Our target is the flagellar protein FlgN from Oceanobacillus.

Here is its sequence: MSIQLIHAMNDLTATHKDLLELSKRKTETLTNNKLDEFQALLLEEQKLIRQLEKQEQKRQEAVEAWNEEQHHPAESLTITEILNRLTGEEQKMAEAAAVALTDTITELKRQEHLNKALLEESMKFVQLSMELVNPTIGSMNYGTASSEKMSGRSLFDSKA

And here is the minibinder we start from: MSRKPYAEMTPLERARHDLLETLRELRRLGRADPPPAKRLYAASILAIYGDDPEVVEAVEEWLD

In silico complex, binder last:
Amino acid sequence: MSIQLIHAMNDLTATHKDLLELSKRKTETLTNNKLDEFQALLLEEQKLIRQLEKQEQKRQEAVEAWNEEQHHPAESLTITEILNRLTGEEQKMAEAAAVALTDTITELKRQEHLNKALLEESMKFVQLSMELVNPTIGSMNYGTASSEKMSGRSLFDSKA
Amino acid sequence: MSRKPYAEMTPLERARHDLLETLRELRRLGRADPPPAKRLYAASILAIYGDDPEVVEAVEEWLD
Repeated sequence: MSIQLIHAMNDLTATHKDLLELSKRKTETLTNNKLDEFQALLLEEQKLIRQLEKQEQKRQEAVEAWNEEQHHPAESLTITEILNRLTGEEQKMAEAAAVALTDTITELKRQEHLNKALLEESMKFVQLSMELVNPTIGSMNYGTASSEKMSGRSLFDSKA
Repeated sequence: MSRKPYAEMTPLERARHDLLETLRELRRLGRADPPPAKRLYAASILAIYGDDPEVVEAVEEWLD
């Protein structure tokens, strides 16, 4: 019966690992100034996030099924609390699943933080370029051609 | 000493430690996480550690 919970946790971990790999690709696109590729990765990310939502629902259902089988009051037990009630091989499998999920989220959060910093740096450069083209005060200080040429590669080259 | 050396920790204790260290470092840097997935990542963490006050506090501070 805890097998259903372990499977749900492993599915969550697999999707978080897919998000981590996608996040590493996002880093590459930001460092190489491939912002159109970055945007395409955001669409794939949305698909994985919808998958996470469904998998989280499945995990909650697995906990409810476990509670009902154990004749436990309908509580929102944490996986750690369930671990304390498991023994033997099931406990080891559930612990390994919890460790894998935790470590994957930890790594994903570090990668996403890096991406945010890289994106913010890229966006500051784009905003400076647009202010030179579209400032209310000077209106077209440079011209739109600069902004168009800097829409990806030119932005990165200017910053380097 | 209420805390073990890292080398003496179980795998779950190490995972908890690494998670906490990461969340606290991200808060110290003062950067907010973007996007709609942030709540789902928090839900996964709290599904495991929602009875752990230290982790709950770190998650709440990370979510801002």

Every structure and binding outcome you will see is a computed prediction, and none has been measured.

The first mutant makes two swaps in the binder, T22W and S44T. T22, in helix 1, rests against the target's T106 and hydrogen-bonds to its R110, while S44, in helix 2, only grazes the target's H16 and I105. The change is predicted to hurt binding, so the starting design remains our baseline, the best design so far. The model cannot place this mutant with confidence. Tryptophan may be too bulky here, but we can't separate the two swaps.

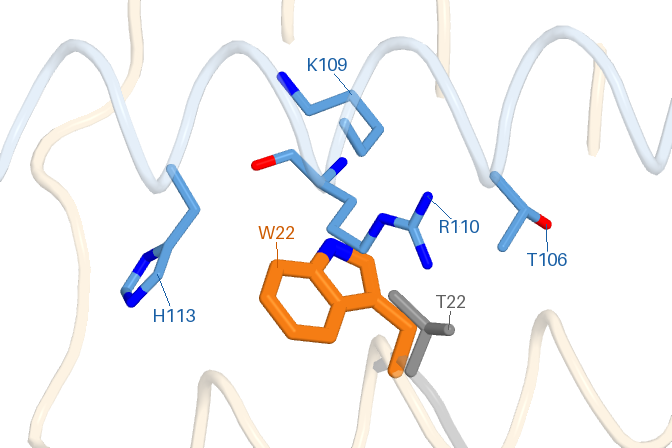
Here is T22W near the target's T106, K109, R110 and H113, with the old side chain gray, the new one orange and the target's residues blue. Here and below, any dashes link polar atoms that lie close in one sampled model; the discussion ignores those that don't recur across predictions.

Now take A37G, at a loop alanine that leans on the target's I49. The prediction classes this mutant as affinity-neutral, and the baseline stays. Glycine hardly reaches I49, which suggests that the methyl group contributes little.

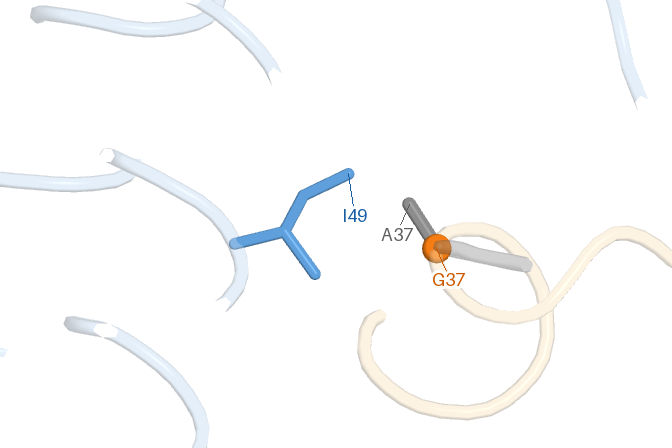
This is A37G beside the target's I49.

P34Q replaces a loop proline that has no lasting contact with the target. The computed verdict is a loss. No reliable pose emerges, so contacts can't explain it, though proline's rigidity may help shape the loop.

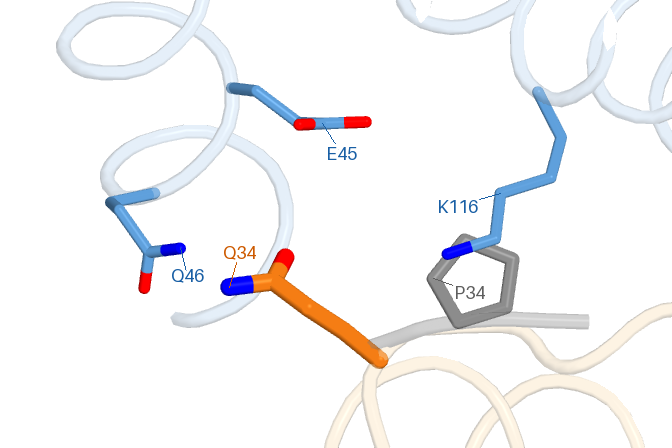
P34Q appears with the target's E45, Q46 and K116.

Next is Y41I, in helix 2, where tyrosine lies against the target's H16, L19, L52, L108 and K109. Taken alone, this swap is predicted to tighten binding, and the mutant becomes the baseline. Isoleucine only brushes the target's H16, I105 and L108, so added contact isn't the explanation. Perhaps a compact hydrophobic side chain lets the helix settle more easily.

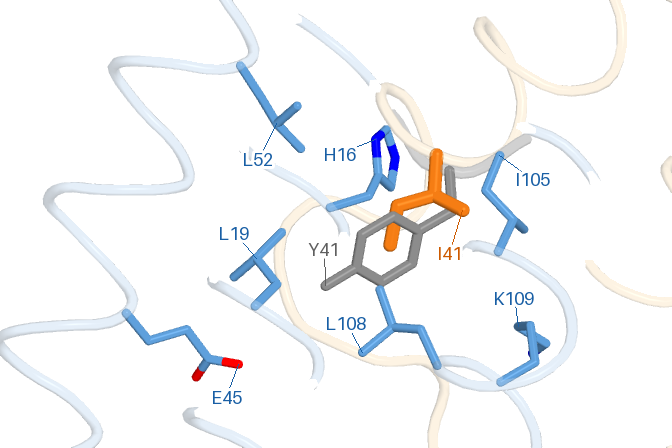
Y41I is shown among the target's H16, L19, L52, I105, L108 and K109.

L12H changes a helix 1 leucine that touches the target's E95, A98 and V99. The change is expected to hurt binding, so leucine stays. Histidine keeps only the E95 contact, and losing the two nonpolar partners is the likely cost.

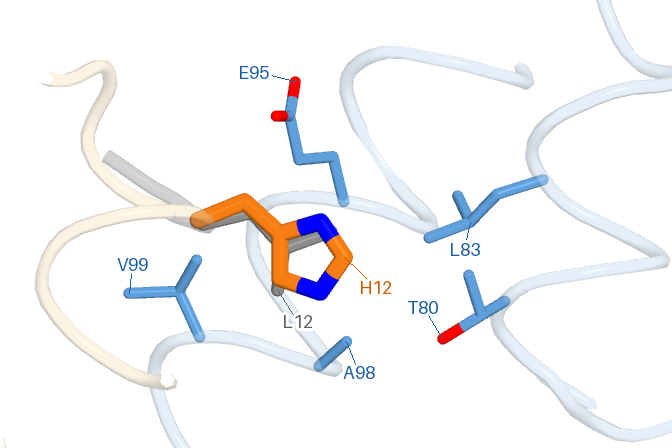
Here is L12H with the target's E95, A98 and V99.

Now we pair I41T with A47M, both in helix 2. I41 lightly touches the target's H16, I105 and L108. A47 sits against the target's R59 and shares a backbone hydrogen bond with its I79. This mutant is predicted to be strongly affinity-reducing, and we leave it behind. It has no dependable pose. Threonine may be too polar, methionine too large, or both.

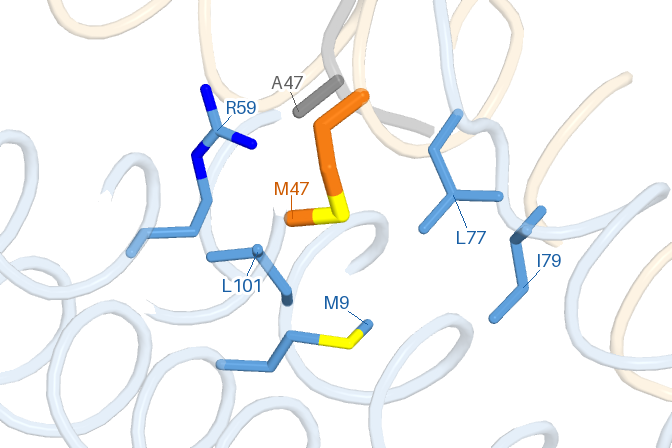
A47M is drawn with the target's M9, R59, I79 and L101.

I48T alters a helix 2 isoleucine that nestles against the target's A98 and L101 while its backbone hydrogen-bonds to the target's T80. The predicted verdict is a loss, and we keep isoleucine. Threonine adds a backbone-to-backbone bond with T80 but gives up the nonpolar packing, which seems to matter more.

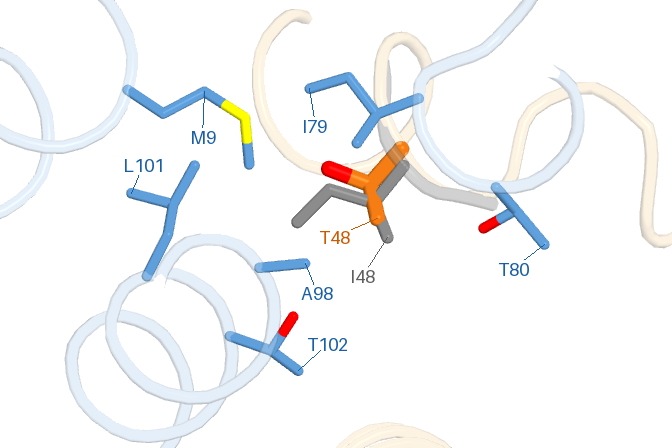
This view shows I48T with the target's I79, T80, A98 and L101.

L29D puts a charge in the loop, where leucine rests on the target's H113. On its own, the model suggests, this mutant may well bind more tightly than the baseline, so we carry it forward. Aspartate hydrogen-bonds to H113, and a polar partner probably suits this polar stretch of the target better.

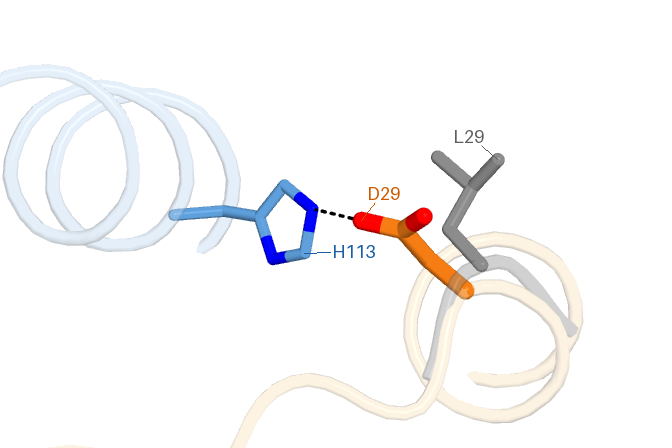
L29D appears beside the target's H113.

Consider A37Q with I45S. The binder's loop residue A37 touches the target's I49, and its I45, in helix 2, meets the target's I105. Together they are predicted to hurt binding, and neither is kept. The binder shifts. Q37 reaches the target's E45 and E112, hydrogen-bonding to the former, but S45 scarcely meets I105, and the binder's T22 loses its bond to the target's R110. Lost hydrophobic packing is plausible, though either swap could be responsible.

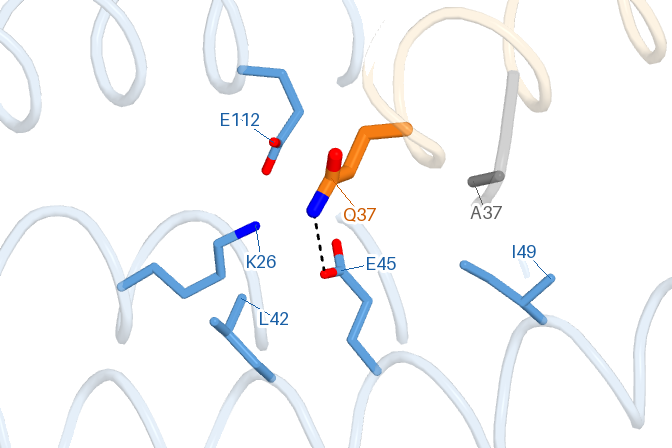
Here is A37Q among the target's E45, I49 and E112.

The next mutant combines L26G and A37G. L26, in helix 1, lies against the target's K109 and H113, and A37 against its I49. The prediction classes it as affinity-enhancing, making it our baseline. Both positions lose contact, but the binder's T22 now packs against and hydrogen-bonds with K109, and its P36 meets the target's E45. Meanwhile the binder's T22 and E25 let go of the target's R110. A37G was neutral on an earlier baseline, so removing leucine may be what lets the neighbors settle, but L26G is never tested alone.

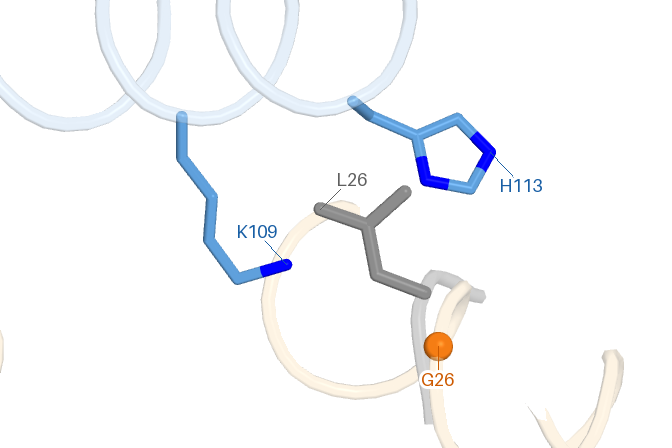
L26G is shown with the target's K109 and H113.

Now try A32G with I41Y. In the loop, A32 makes a backbone hydrogen bond to the target's K116, while I41 skims the target's H16, L52, I105 and L108. The computed verdict is neutral, and the baseline holds. Glycine loses that bond, tyrosine regains broad packing, and the binder's D29 picks up its bond to the target's H113 again. So isoleucine's earlier advantage may depend on context, or the swaps may offset each other.

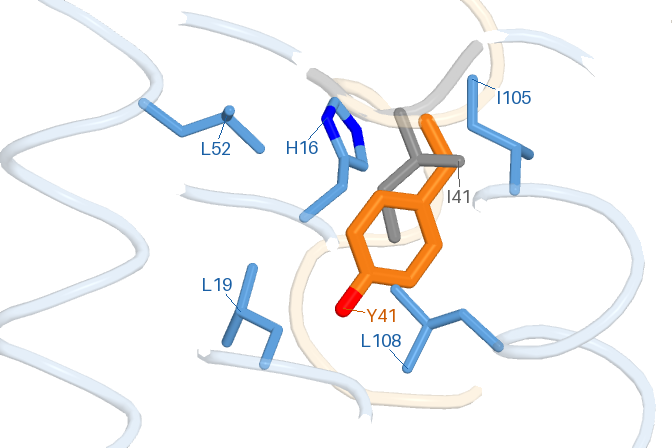
I41Y sits among the target's H16, L19, L52, I105 and L108.

We return to I48T on this baseline, where isoleucine contacts the target's I79 and L101 and bonds through its backbone to T80. By itself, the swap is predicted to make binding far weaker, and we drop it. Threonine keeps I79 and again adds a backbone bond to T80, but loses L101. Both tests point to a need for hydrophobic bulk here.

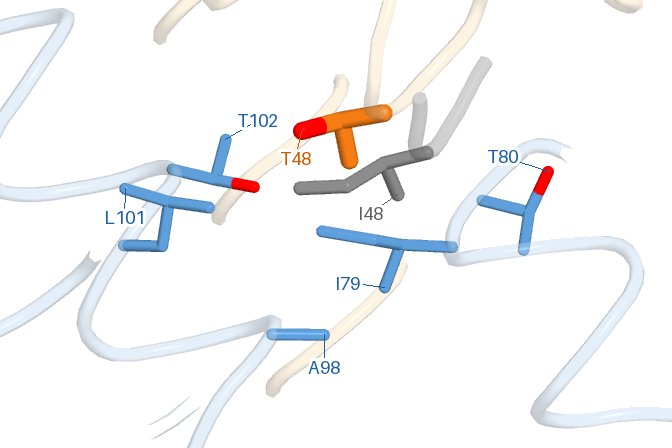
Here I48T is drawn with the target's I79, T80, A98 and L101.

G30R and A47R bring in two arginines. G30, in the loop, has no regular partner, and A47 lies by the target's R59, backbone-bonded to its I79. The change is modelled as hurting binding, so the baseline stands. R30 finds no partner either. R47 keeps the backbone bond and forms a salt bridge with the target's E56, but the binder's L40 comes off the target's E53. The new charge pairing may not repay crowding at 47 or lost flexibility at 30.

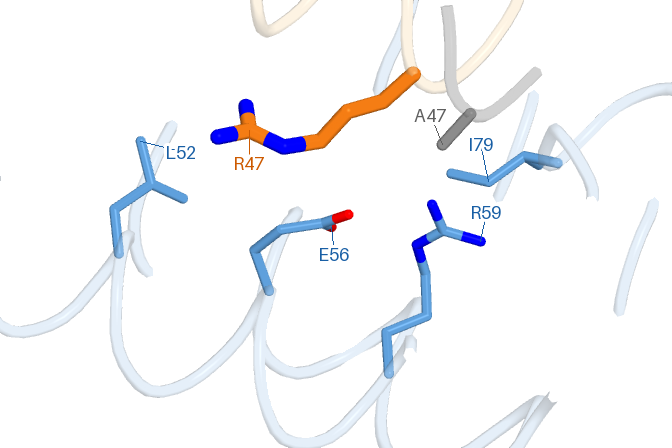
A47R appears with the target's L52, E56, R59 and I79.

Next come A32T and I41N, at the alanine that bonds to the target's K116 and the isoleucine that skims its H16, L52, I105 and L108. The prediction is sharply affinity-reducing, and we keep neither. T32 loses the backbone bond, while N41 hydrogen-bonds to H16. As with threonine at 41, a polar group may be ill suited to these largely hydrophobic surroundings, although both tests include another swap.

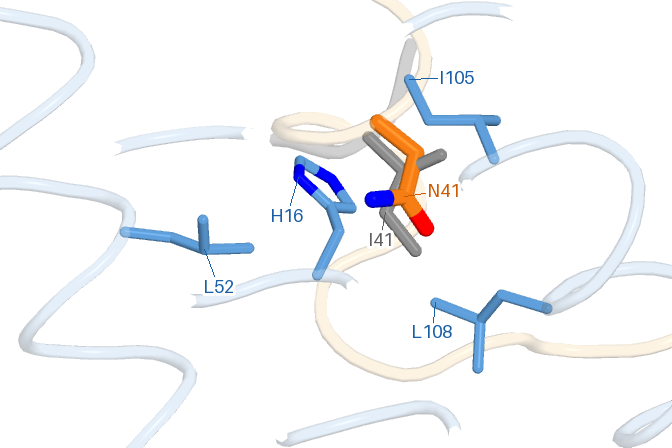
This is I41N with the target's H16, L52, I105 and L108.

Now P35Y joins W62E. The loop's P35 touches the target's E112, and W62, in helix 3, rests on its K109. The predicted verdict is a gain, and both swaps enter the baseline. Y35 spans the target's E45 and E112, E62 forms a salt bridge with K109, and the binder's T22 recovers its bond to the target's R110. Wider packing and complementary charge could each contribute.

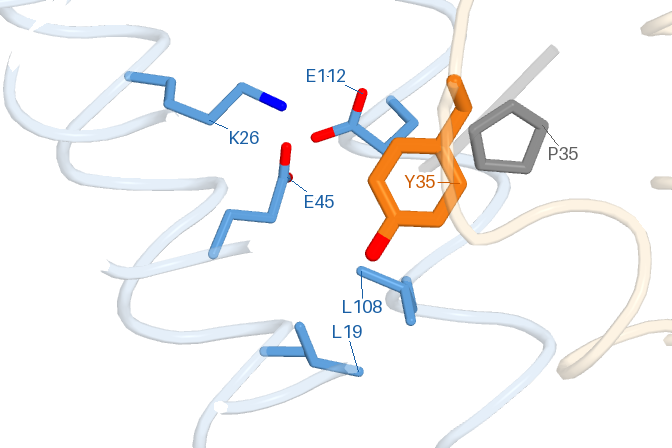
P35Y is shown near the target's K26, E45, L108 and E112.

Y35R and I45T change that tyrosine, lying across the target's E45 and E112, and the isoleucine against its I105. Taken together, they are expected to bind less tightly than the baseline, which stays. R35 forms salt bridges with both glutamates but comes close to the target's positive K26, and T45 only just reaches I105. Repulsion, thinner packing or both may outweigh the bridges.

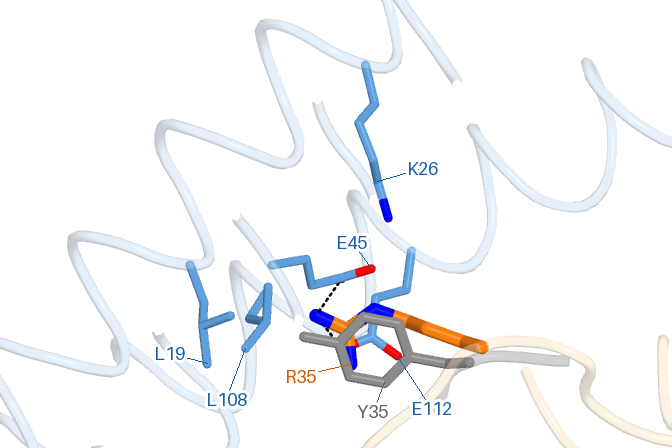
Here is Y35R with the target's K26, E45 and E112.

A32G and D33N alter neighboring loop residues, each now in faint contact with the target's K116. The change is predicted to hurt binding badly, and we set it aside. Neither new residue holds a contact, and the binder takes a different pose. Such faint contacts hardly explain the size of the loss, so the loop's shape or charge may be what matters.

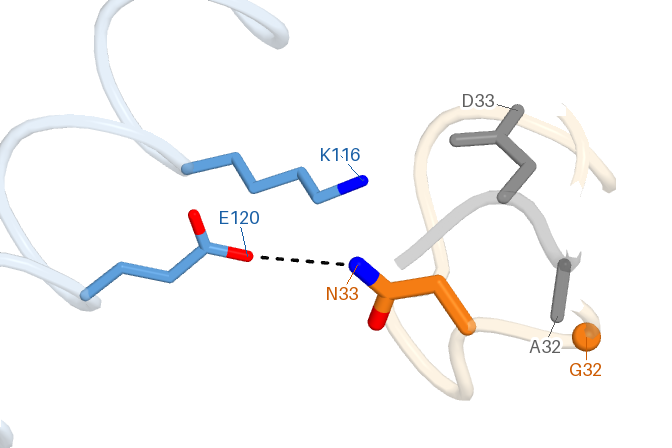
D33N and A32G appear near the target's K116 and E120, with the old binder laid onto the new pose.

D51T changes a loop aspartate that touches the target's T78 and its like-charged E81. The prediction classes this mutant as affinity-neutral, so aspartate stays. Threonine has little contact with either residue, and relief from repulsion may simply balance the lost packing.

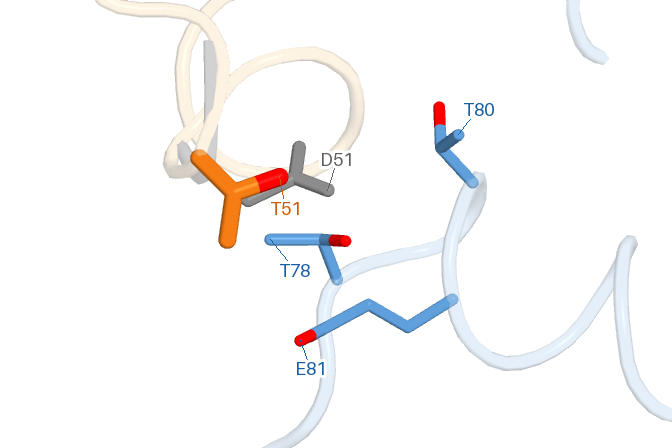
D51T is drawn with the target's T78, T80 and E81.

The best design overall therefore carries L26G, L29D, P35Y, A37G, Y41I and W62E. Its interface is modelled with confidence, and it is predicted to bind far better than the start.

Here is its sequence: MSRKPYAEMTPLERARHDLLETLREGRRDGRADPYPGKRLIAASILAIYGDDPEVVEAVEEELD

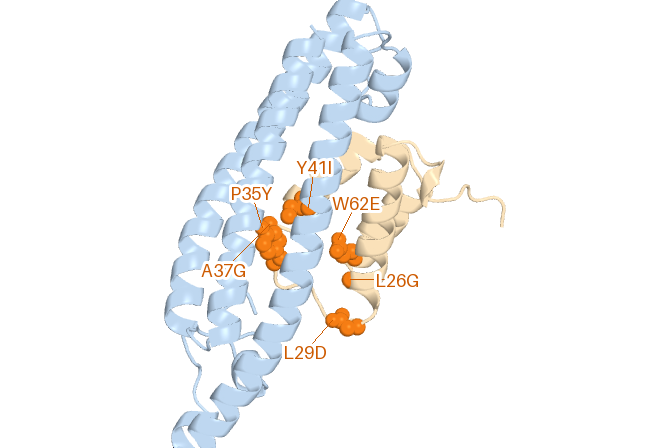
This is the whole final complex, with the target pale blue, the binder pale orange and the side chains that differ from the start as orange spheres.

So what does FlgN want from a binder? The predictions favor a hydrophobic face on helix 2, with I48 against the target's I79 and L101, I45 against its I105, L40 against its I49 and L52, and isoleucine, or in some settings tyrosine, at 41 by its L108. A small residue at 47 appears to suit the backbone bond to the target's I79. On helix 1, they favor leucine at 12 against the target's V99 and retain threonine at 22 by its T106 and R110, while position 26 can do without a side chain.

Around that core, they favor polar and charged partners. In the final model, the binder's D29 pairs with the target's K116, its E62 pairs with the target's K109, and its Y35 lies across the target's E45 and E112.

They disfavor the polar replacements tried at binder positions 12 and 48 and, on the less direct evidence of paired swaps, polar residues at 41 and 45 and bulky ones at 22 and 47. They also argue against replacing the binder's P34, or its A32 and D33 together. And an extra hydrogen bond or salt bridge is generally not predicted to make up for hydrophobic packing lost from the core.